Antibody Fv variants against a DUF3892 protein

The surface covered by the binder ran from a helix and the loop after it onto neighboring strands, mixing arginines with tyrosines and aliphatic side chains. It belonged to a DUF3892 domain-containing protein from Enterobacteriaceae, of which the target may be a single domain. All structures and binding effects here were model predictions, and experiments might show something different.

Target: MSTYYVYAVHYDSTHSHIEQLKVAQNGCSFIYWSRQEVVNRIYRRTDEFITAVATGNGNYERGALVIIDPVDGIYYLKTVADWTTRDNLGSLPEY

Starting Fv: VH: EVQLQQSGVELVRAGSSVKMSCKASGYTFTDYDNNWVKQRPGQGLEWIGYNFPEDGTTAYNEKFKGKTTLTVDKSSSTAYMQLRSLTSEDSAVYFCARDLLGEDNKFDYYWGQGTTLTVSS VL: DIQMTQIPSSLSASLGDRVSISCRASQDVYPMLNWYQQKPDGTIKLLIYFAYLLMSGVPSRFSGSGSGTDYSLTISNLEQEDIATYFCQQGLSKEGTFGGGTKLEIK

Modelled complex:
Amino acid sequence: MSTYYVYAVHYDSTHSHIEQLKVAQNGCSFIYWSRQEVVNRIYRRTDEFITAVATGNGNYERGALVIIDPVDGIYYLKTVADWTTRDNLGSLPEY
Amino acid sequence: EVQLQQSGVELVRAGSSVKMSCKASGYTFTDYDNNWVKQRPGQGLEWIGYNFPEDGTTAYNEKFKGKTTLTVDKSSSTAYMQLRSLTSEDSAVYFCARDLLGEDNKFDYYWGQGTTLTVSS
Amino acid sequence: DIQMTQIPSSLSASLGDRVSISCRASQDVYPMLNWYQQKPDGTIKLLIYFAYLLMSGVPSRFSGSGSGTDYSLTISNLEQEDIATYFCQQGLSKEGTFGGGTKLEIK
Repeated sequence: MSTYYVYAVHYDSTHSHIEQLKVAQNGCSFIYWSRQEVVNRIYRRTDEFITAVATGNGNYERGALVIIDPVDGIYYLKTVADWTTRDNLGSLPEY
Repeated sequence: EVQLQQSGVELVRAGSSVKMSCKASGYTFTDYDNNWVKQRPGQGLEWIGYNFPEDGTTAYNEKFKGKTTLTVDKSSSTAYMQLRSLTSEDSAVYFCARDLLGEDNKFDYYWGQGTTLTVSS
Repeated sequence: DIQMTQIPSSLSASLGDRVSISCRASQDVYPMLNWYQQKPDGTIKLLIYFAYLLMSGVPSRFSGSGSGTDYSLTISNLEQEDIATYFCQQGLSKEGTFGGGTKLEIK
């Protein structure tokens, strides 16, 4: 199981759902994955995703575990601290 | 109708290898993961791994990583599992299963009928 | 590895009864928990995913509940066709660990 950190998210045009995520393994280049790709990797249990919380001065610390949440047969992403039903990873930067 | 037809009963000698098959029909084979599950007689279930036919992605439960090889043949819509260095601990029923998630967001899950493997010394 | 403890290992009940089967995980699985039915002929099907969501075609007398580490499968109004072994499975970690199973017999 590989660990990826989530640095930023890209929402759809209505700002309703995460469409893409900016991720990286520790010490590696950024990868831009679709929501569905991240969902599939969590569901398949091959990878785990953890939010990267900016601490300032270009530094980051480990945030929250990203989990999947089914709504009407579709999995969406949230953190363990989220209480909303919408596709949401807390306060991550948007791009 | 979705069907997963598994190959027949296998009786093999310890130390050898076996390759069993799971032929899919009734759906687009390349759109779904193919999972494999082990059940020893009178015991619970163990997840072995999956393969994704579209791109050949394969993942294994660490317990099975040196024991198994999962492959697919897209042209025949067939998934294969090879077990090597067989011991009596490998005697079990092996199931293939189509996973819940697919690219069309439908939640359909289907199991094959199982293949019984008996390893003799 | 996430340990899955399933209780009871077997149970016997009468037609029309309501029974519950317990599944406990060694850590929170964020309701990534499945329930499977294995009929006496060996065939397996998924009944419930994400702890409480019924698969299409599963009778409404089956229900799932729980959160955190504690989950249960409830079967109300037992019917003859419910003779089976039931397994829980965690969907969080790479091992995809199953519970030990519960064999249900109907008198």

Binder residues carry the prefix H: (heavy chain) or L: (light chain), and unprefixed residues are the target's. Numbering is sequential along each chain. Each variant was compared with the parent, the best design up to that point, which was initially the starting Fv.

1. Tried H:aspartate 99 to phenylalanine with L:leucine 53 to histidine; binding dropped sharply, per model. In the parent, H:Asp99 in CDR-H3 hydrogen-bonded to Tyr43, and L:Leu53 in CDR-L2 rested against Pro70. Phenylalanine could not supply that bond, and histidine was a more polar partner for proline. The variant could not be placed reliably on the target and was discarded.

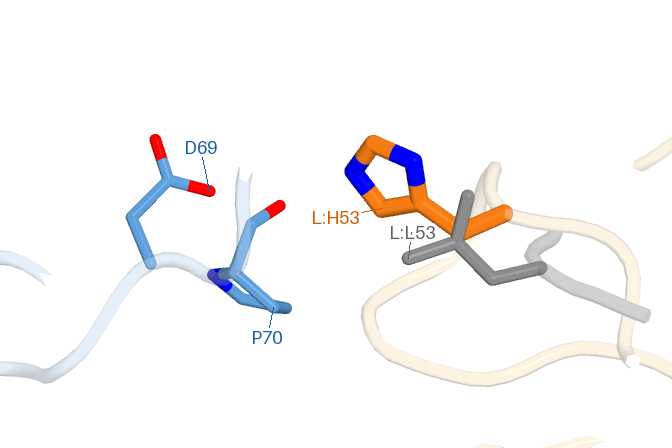
L:leucine 53 to histidine near Asp69 and Pro70, with the old side chain gray, the new one orange and target residues blue. Throughout, dashed lines are the polar contacts of just the one model drawn; a bond that most other predictions lack is treated as absent in the text.

2. The predicted binding verdict on H:aspartate 99 to lysine with H:leucine 100 to methionine was much worse. H:Leu100 had only grazed Tyr43, whereas lysine removed its neighbor's hydrogen-bond acceptor and reversed the charge near an arginine-rich stretch. That may have been the greater cost, but no dependable complex emerged to confirm it. The parent stayed.

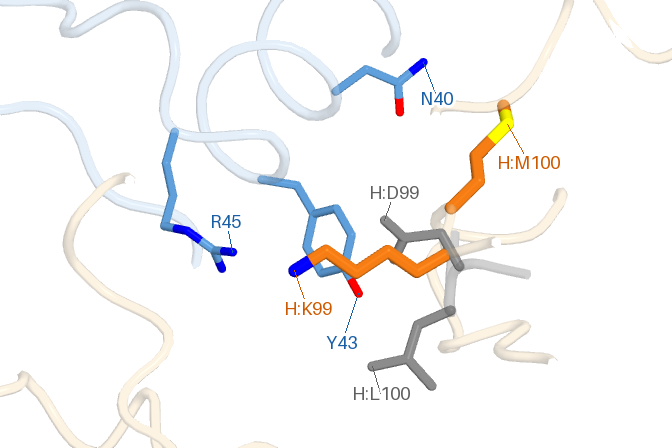
H:aspartate 99 to lysine and H:leucine 100 to methionine, with Asn40, Tyr43 and Arg45.

3. What H:phenylalanine 107 to arginine and L:lysine 94 to glutamine did to predicted binding was strengthen it. H:Phe107 in CDR-H3 had lain against Tyr75; arginine instead contacted Tyr43 and hydrogen-bonded to it. L:Lys94 in CDR-L3 had contacted Met1, while glutamine only brushed Met1 and Arg45. Elsewhere, H:Glu103 reached Gln36, L:Met32 reached Tyr43 and L:Phe50 reached Tyr75. The new bond and the removal of a positive charge near Arg45 could both have helped. This variant became the parent.

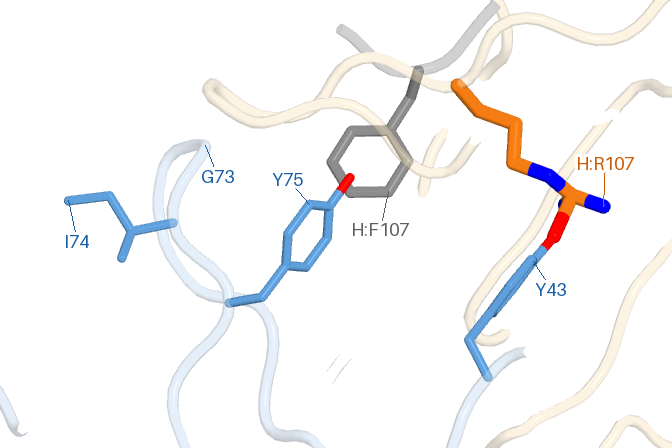
H:phenylalanine 107 to arginine, with Tyr43, Gly73, Ile74 and Tyr75.

4. Tried H:lysine 106 to leucine with L:tyrosine 30 to methionine; modeled binding fell steeply. H:Lys106 had been at the fringe of Tyr75, but L:Tyr30 in CDR-L1 had spanned Leu65, Ile67 and Val80. A flexible methionine may have covered that hydrophobic patch less well than a broad ring. The variant's placement was uncertain, and it was dropped.

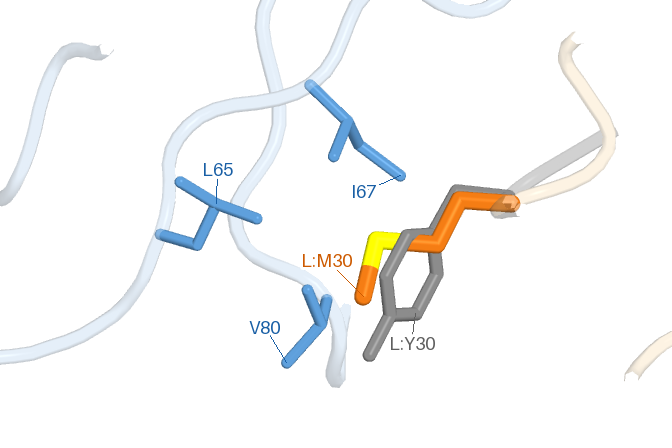
L:tyrosine 30 to methionine beside Leu65, Ile67 and Val80.

5. For H:tyrosine 50 to lysine with H:leucine 101 to phenylalanine, the computed verdict was far weaker binding. H:Tyr50 in CDR-H2 had leaned on Arg44 and Thr46, and H:Leu101 on Tyr43 and Tyr75. Lysine may have been repelled by Arg44, or phenylalanine may have crowded the tyrosines. With no trustworthy binding mode, the cause stayed open and the parent was kept.

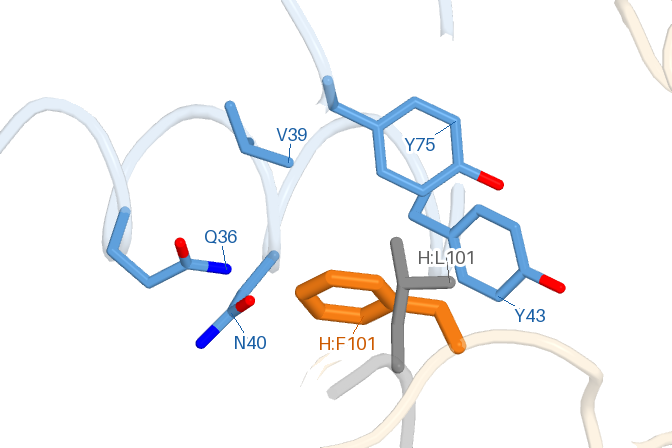
H:leucine 101 to phenylalanine among Gln36, Val39, Asn40, Tyr43 and Tyr75.

6. What H:aspartate 104 to asparagine and L:glycine 96 to glutamine did to expected binding was weaken it greatly. H:Asp104 had made a backbone-to-backbone hydrogen bond with Gly73, which asparagine could in principle retain. L:Gly96 had lightly touched Arg45, and a side chain there might have strained CDR-L3. The contacts did not explain the result, and the variant, lacking a settled position, was rejected.

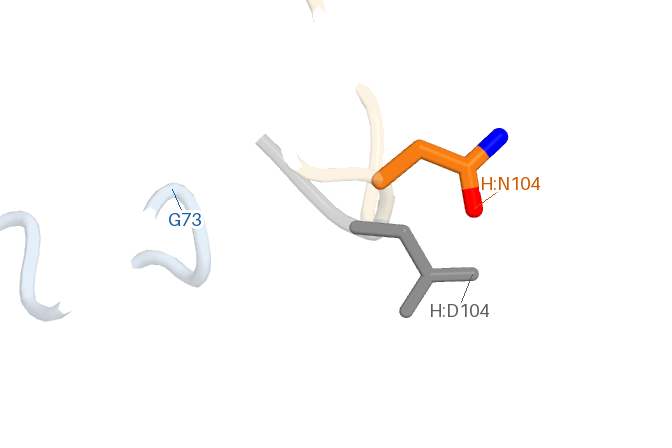
H:aspartate 104 to asparagine next to Gly73.

7. Tried L:tyrosine 30 to serine with L:glycine 96 to arginine; the model had binding falling heavily. Serine was probably too small and polar to cover Leu65, Ile67 and Val80, while arginine put bulk and like charge near Arg45. No reliable complex was found, and neither replacement was kept.

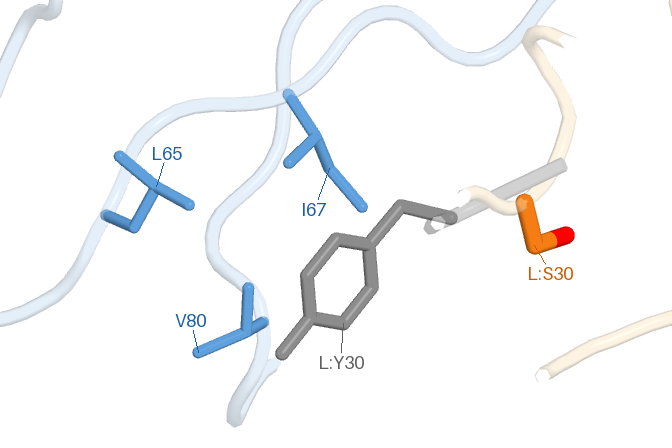
L:tyrosine 30 to serine, overlaid on the parent's pose, with Leu65, Ile67 and Val80.

8. The predicted verdict on H:phenylalanine 52 to arginine with H:glutamate 103 to lysine was much poorer binding. H:Phe52 in CDR-H2 had lain against Arg44, and H:Glu103 against Gln36. Both replacements added positive charge facing an arginine-bearing helix, so repulsion was plausible, although the variant's placement was too doubtful to tell. The parent stood.

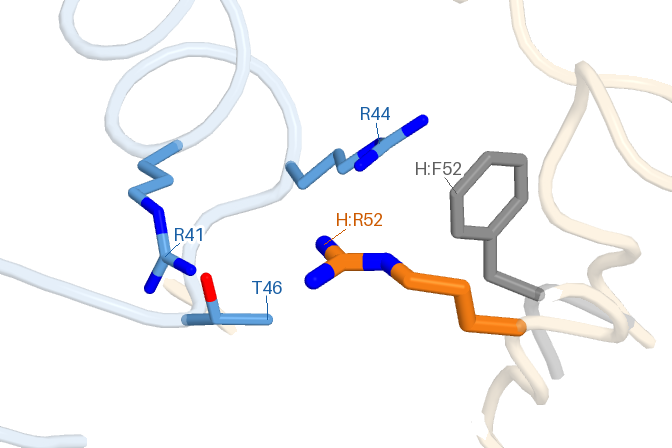
H:phenylalanine 52 to arginine, overlaid on the parent's pose, with Arg41, Arg44 and Thr46.

9. What H:tyrosine 50 to asparagine and L:tyrosine 30 to leucine did to modeled binding was weaken it. H:Asn50 exchanged the ring's contacts with Arg44 and Thr46 for a hydrogen bond to the Arg44 backbone. L:Leu30 kept Ile67 but lost Leu65 and Val80. H:Asp55 gained a salt bridge to Arg41, H:Ala59 met Thr46, and the L:Gly91 backbone bonded to Arg45. These gains apparently did not repay the loss of the rings, and the variant was set aside.

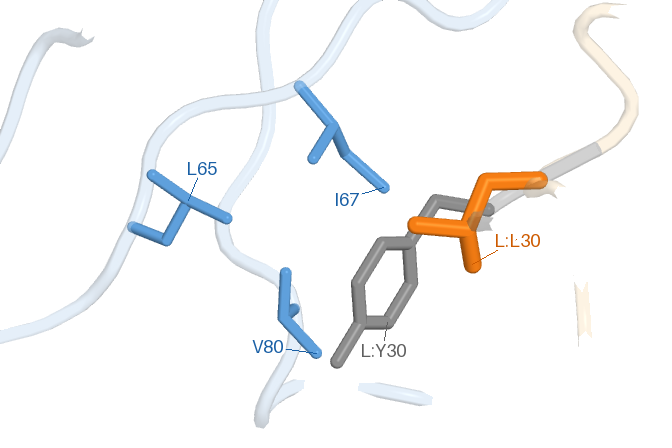
L:tyrosine 30 to leucine, with Leu65, Ile67 and Val80.

10. Tried H:aspartate 104 to glutamate with L:tyrosine 30 to serine; predicted binding dropped a long way. Glutamate preserved the charge and did not rule out the backbone bond to Gly73, whereas serine again removed the ring from the hydrophobic patch. That cast suspicion on serine without isolating it. The model could not settle on a complex, and the parent remained.

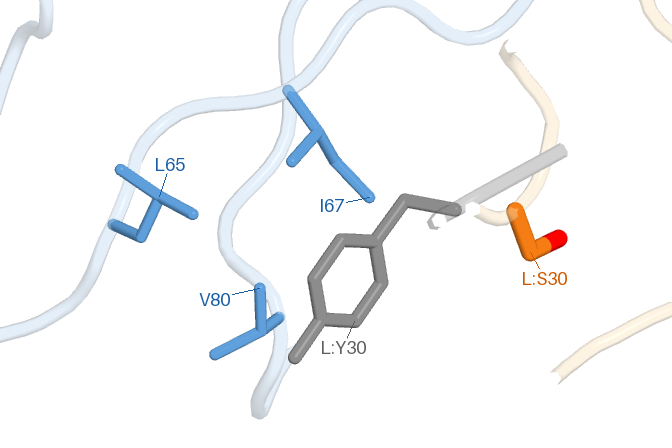
L:tyrosine 30 to serine against Leu65, Ile67 and Val80, superimposed on the parent's pose.

11. For H:glycine 102 to leucine with L:glycine 91 to leucine, the computed verdict was improved binding. H:Gly102 had offered a backbone hydrogen bond to Tyr75; leucine bonded through its backbone to Gln36 and nestled against Val39, Tyr43 and Tyr75. L:Gly91 had skimmed Ile42, Tyr43 and Arg45, whereas leucine sat firmly on Tyr43. H:Leu100 also engaged Tyr43, and framework L:Tyr49 contacted and hydrogen-bonded to Tyr75. Filling space around the target's tyrosines seemingly outweighed the contacts lost by H:Trp47 with Arg45, H:Tyr50 with Arg44 and H:Leu101 with Tyr43. Both leucines were carried forward.

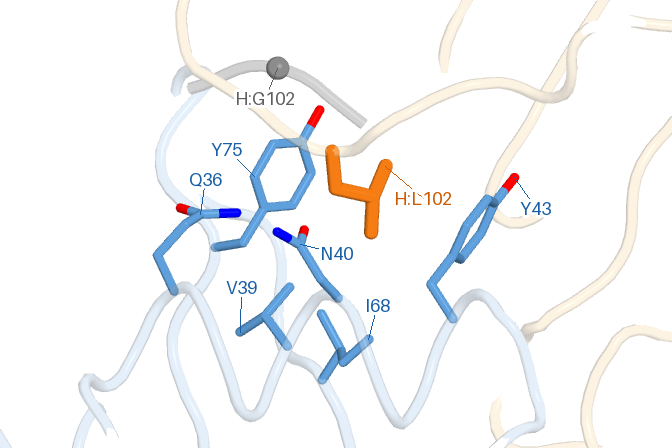
H:glycine 102 to leucine among Gln36, Val39, Asn40, Tyr43, Ile68 and Tyr75.

12. What H:leucine 100 to valine and L:leucine 91 to alanine did to predicted binding was reduce it. Both leucines had pressed on Tyr43; valine made no lasting target contact, and alanine merely brushed Arg45. H:Arg107 regained a hydrogen bond to Tyr43, but H:Asp33 lost contact with Arg44, and the backbone bonds from H:Leu102 to Gln36 and L:Gln94 to Arg45 disappeared. The shorter side chains probably left Tyr43 poorly enclosed. The parent was retained.

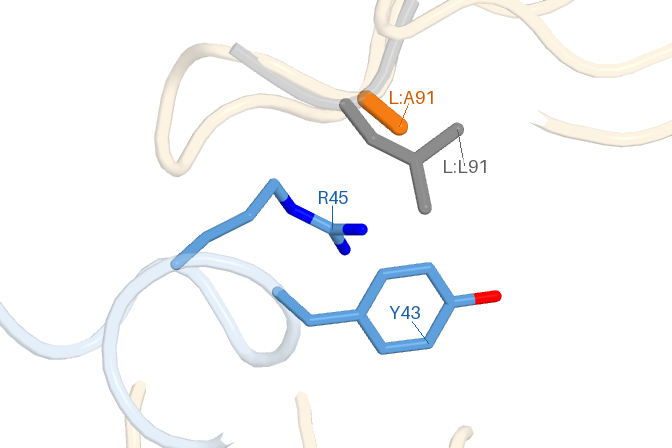
L:leucine 91 to alanine, with Tyr43 and Arg45.

13. Tried H:leucine 101 to isoleucine with L:phenylalanine 50 to tryptophan; binding fell sharply, per model. Isoleucine loosened the contact with Asn40. Tryptophan, in CDR-L2, kept Ile68 and Pro70 but exchanged Tyr43 for Asp69. H:Tyr50 regained Arg44 and H:Arg107 bonded to Tyr43, yet H:Leu100 and L:Met32 left Tyr43, and H:Leu102 left Val39. The larger ring may have disturbed the fit around the helix. Neither replacement was kept.

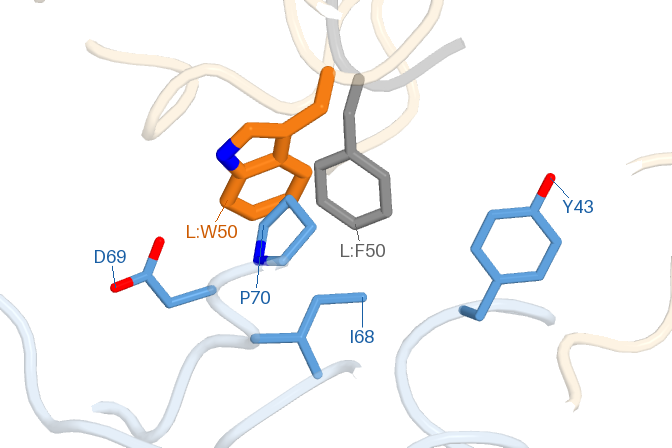
L:phenylalanine 50 to tryptophan, with Tyr43, Ile68, Asp69 and Pro70.

14. The predicted verdict on H:glutamate 103 to serine with L:phenylalanine 50 to leucine was stronger binding. H:Glu103 had by then only grazed Gln36 and Tyr75; serine sat against Gln36 and hydrogen-bonded to Asn40 through both backbone and side chain. L:Leu50 kept Tyr43 and traded Ile68 and Pro70 for Tyr75. H:Asp33 lost contact with Arg44, and H:Leu102 lost its bond to Gln36. The smaller residues may have seated better against the helix, though their shares were not separated. This variant became the parent.

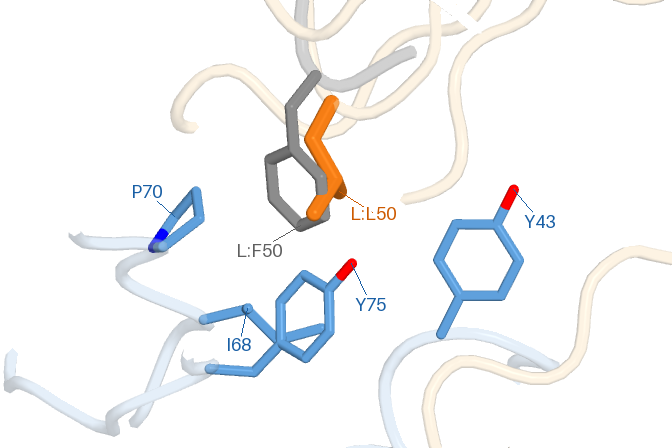
L:phenylalanine 50 to leucine, with Tyr43, Ile68, Pro70 and Tyr75.

15. What L:glutamine 89 to aspartate and L:glutamine 90 to aspartate did to expected binding was weaken it severely. Both glutamines had been marginal neighbors of Arg45. Acids might have complemented that arginine, but these positions usually support CDR-L3, where poorly solvated charges could be costly. The variant had no credible placement and was discarded.

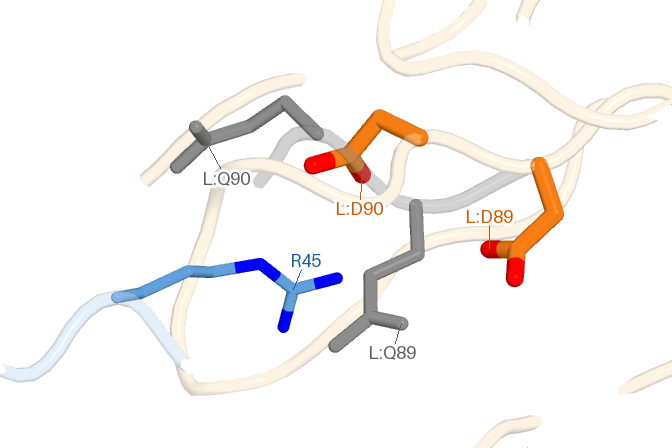
L:glutamine 89 to aspartate and L:glutamine 90 to aspartate near Arg45.

16. Tried H:leucine 100 to methionine with L:methionine 32 to tyrosine; computed binding declined steeply. H:Met100 still touched Tyr43. L:Tyr32 in CDR-L1 kept Ile42 and Ile68, added Ile67 and hydrogen-bonded to the Ile68 backbone. H:Asp33 formed a salt bridge with Arg44, which H:Phe52 also contacted. However, Tyr43 lost its hydrogen bond with L:Asn34 and its contact with L:Leu91, and H:Leu101 left Asn40. Gains at the edges apparently could not offset a loosened center, and the parent stayed.

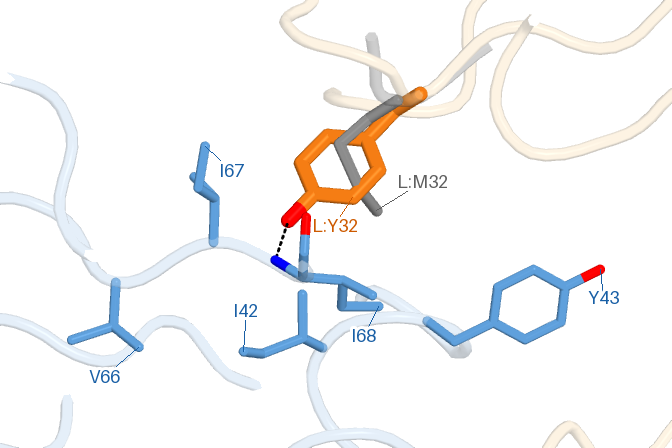
L:methionine 32 to tyrosine, with Ile42, Tyr43, Val66, Ile67 and Ile68.

17. For H:asparagine 105 to proline with L:methionine 32 to tyrosine, the modeled verdict was far worse binding. H:Asn105 had no persistent target contact, but proline could have reshaped CDR-H3. Tyrosine again put a rigid ring where methionine had fitted against Ile42 and Ile68. No dependable complex resulted, and the variant was rejected.

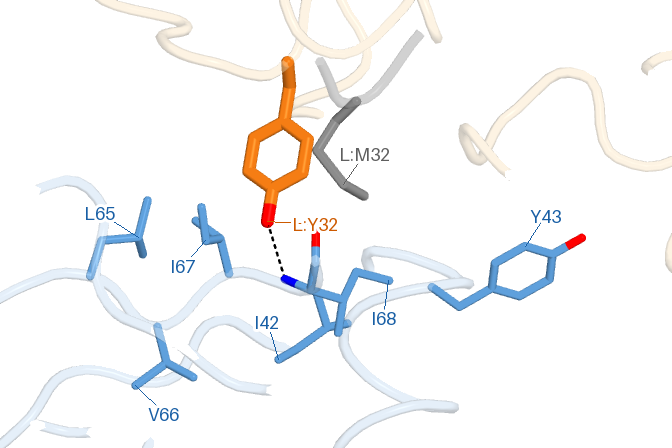
L:methionine 32 to tyrosine amid Ile42, Tyr43, Leu65, Val66, Ile67 and Ile68.

18. What L:tyrosine 30 to phenylalanine and L:glycine 96 to leucine did to predicted binding was weaken it greatly. Phenylalanine retained a ring for Leu65, Ile67 and Val80, so added bulk at L:Gly96, near Arg45, seemed the likelier cause, although the missing hydroxyl could have mattered. The variant's position was unresolved, and the parent was kept.

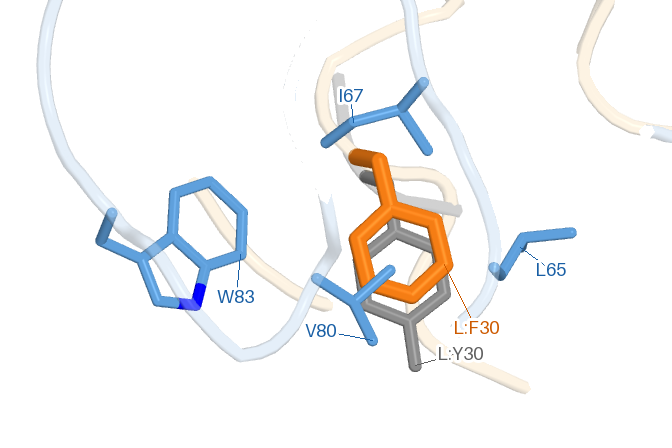
L:tyrosine 30 to phenylalanine, overlaid on the parent's pose, with Leu65, Ile67, Val80 and Trp83.

Variant 14 was the best design overall, with a confidently modeled interface and far better predicted binding than the start. It carried H:Leu102, H:Ser103, H:Arg107, L:Leu50, L:Leu91 and L:Gln94.

Final Fv: VH: EVQLQQSGVELVRAGSSVKMSCKASGYTFTDYDNNWVKQRPGQGLEWIGYNFPEDGTTAYNEKFKGKTTLTVDKSSSTAYMQLRSLTSEDSAVYFCARDLLLSDNKRDYYWGQGTTLTVSS VL: DIQMTQIPSSLSASLGDRVSISCRASQDVYPMLNWYQQKPDGTIKLLIYLAYLLMSGVPSRFSGSGSGTDYSLTISNLEQEDIATYFCQQLLSQEGTFGGGTKLEIK

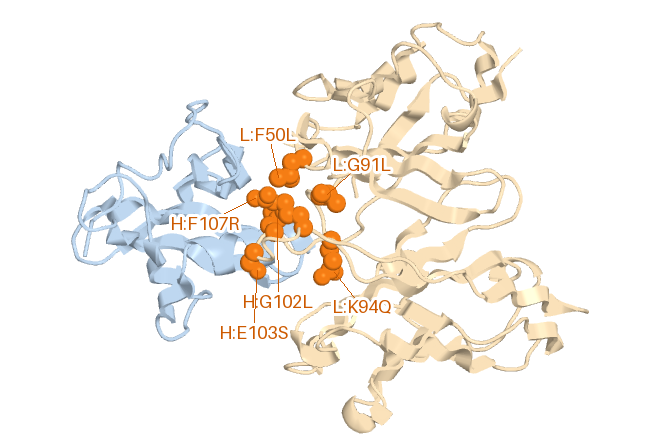
The final complex, with the target pale blue, the binder pale orange and side chains that differ from the start as orange spheres.

The predictions favored a binder that enclosed Tyr43 and Tyr75 with leucines and polar partners. H:Leu100, H:Leu102, L:Leu50 and L:Leu91 surrounded Tyr43, with a hydrogen bond from L:Asn34. Tyr75 met H:Leu102 and L:Leu50 and hydrogen-bonded to L:Tyr49 and H:Arg107, the latter also bonding to the Gly73 backbone. At Gln36 and Asn40, the small, polar H:Ser103 suited the helix, alongside H:Leu101.

Around that center, the models favored tyrosine at L:30 over Leu65, Ile67 and Val80, flexible L:Met32 at Ile42 and Ile68, and L:Leu53 on Pro70. Arg45 was held by H:Trp47, L:Leu91 and the backbones of L:Ser93 and L:Gln94, with H:Tyr50 on neighboring Thr46.

The predictions disfavored shortening the leucines around Tyr43, adding positive charge in CDR-H2, and placing acids at L:89 and L:90. They also went against tryptophan at L:50, tyrosine at L:32, and every variant that replaced H:Asp99, L:Tyr30 or L:Gly96. Because replacements always came in pairs, each single-position preference remained an inference.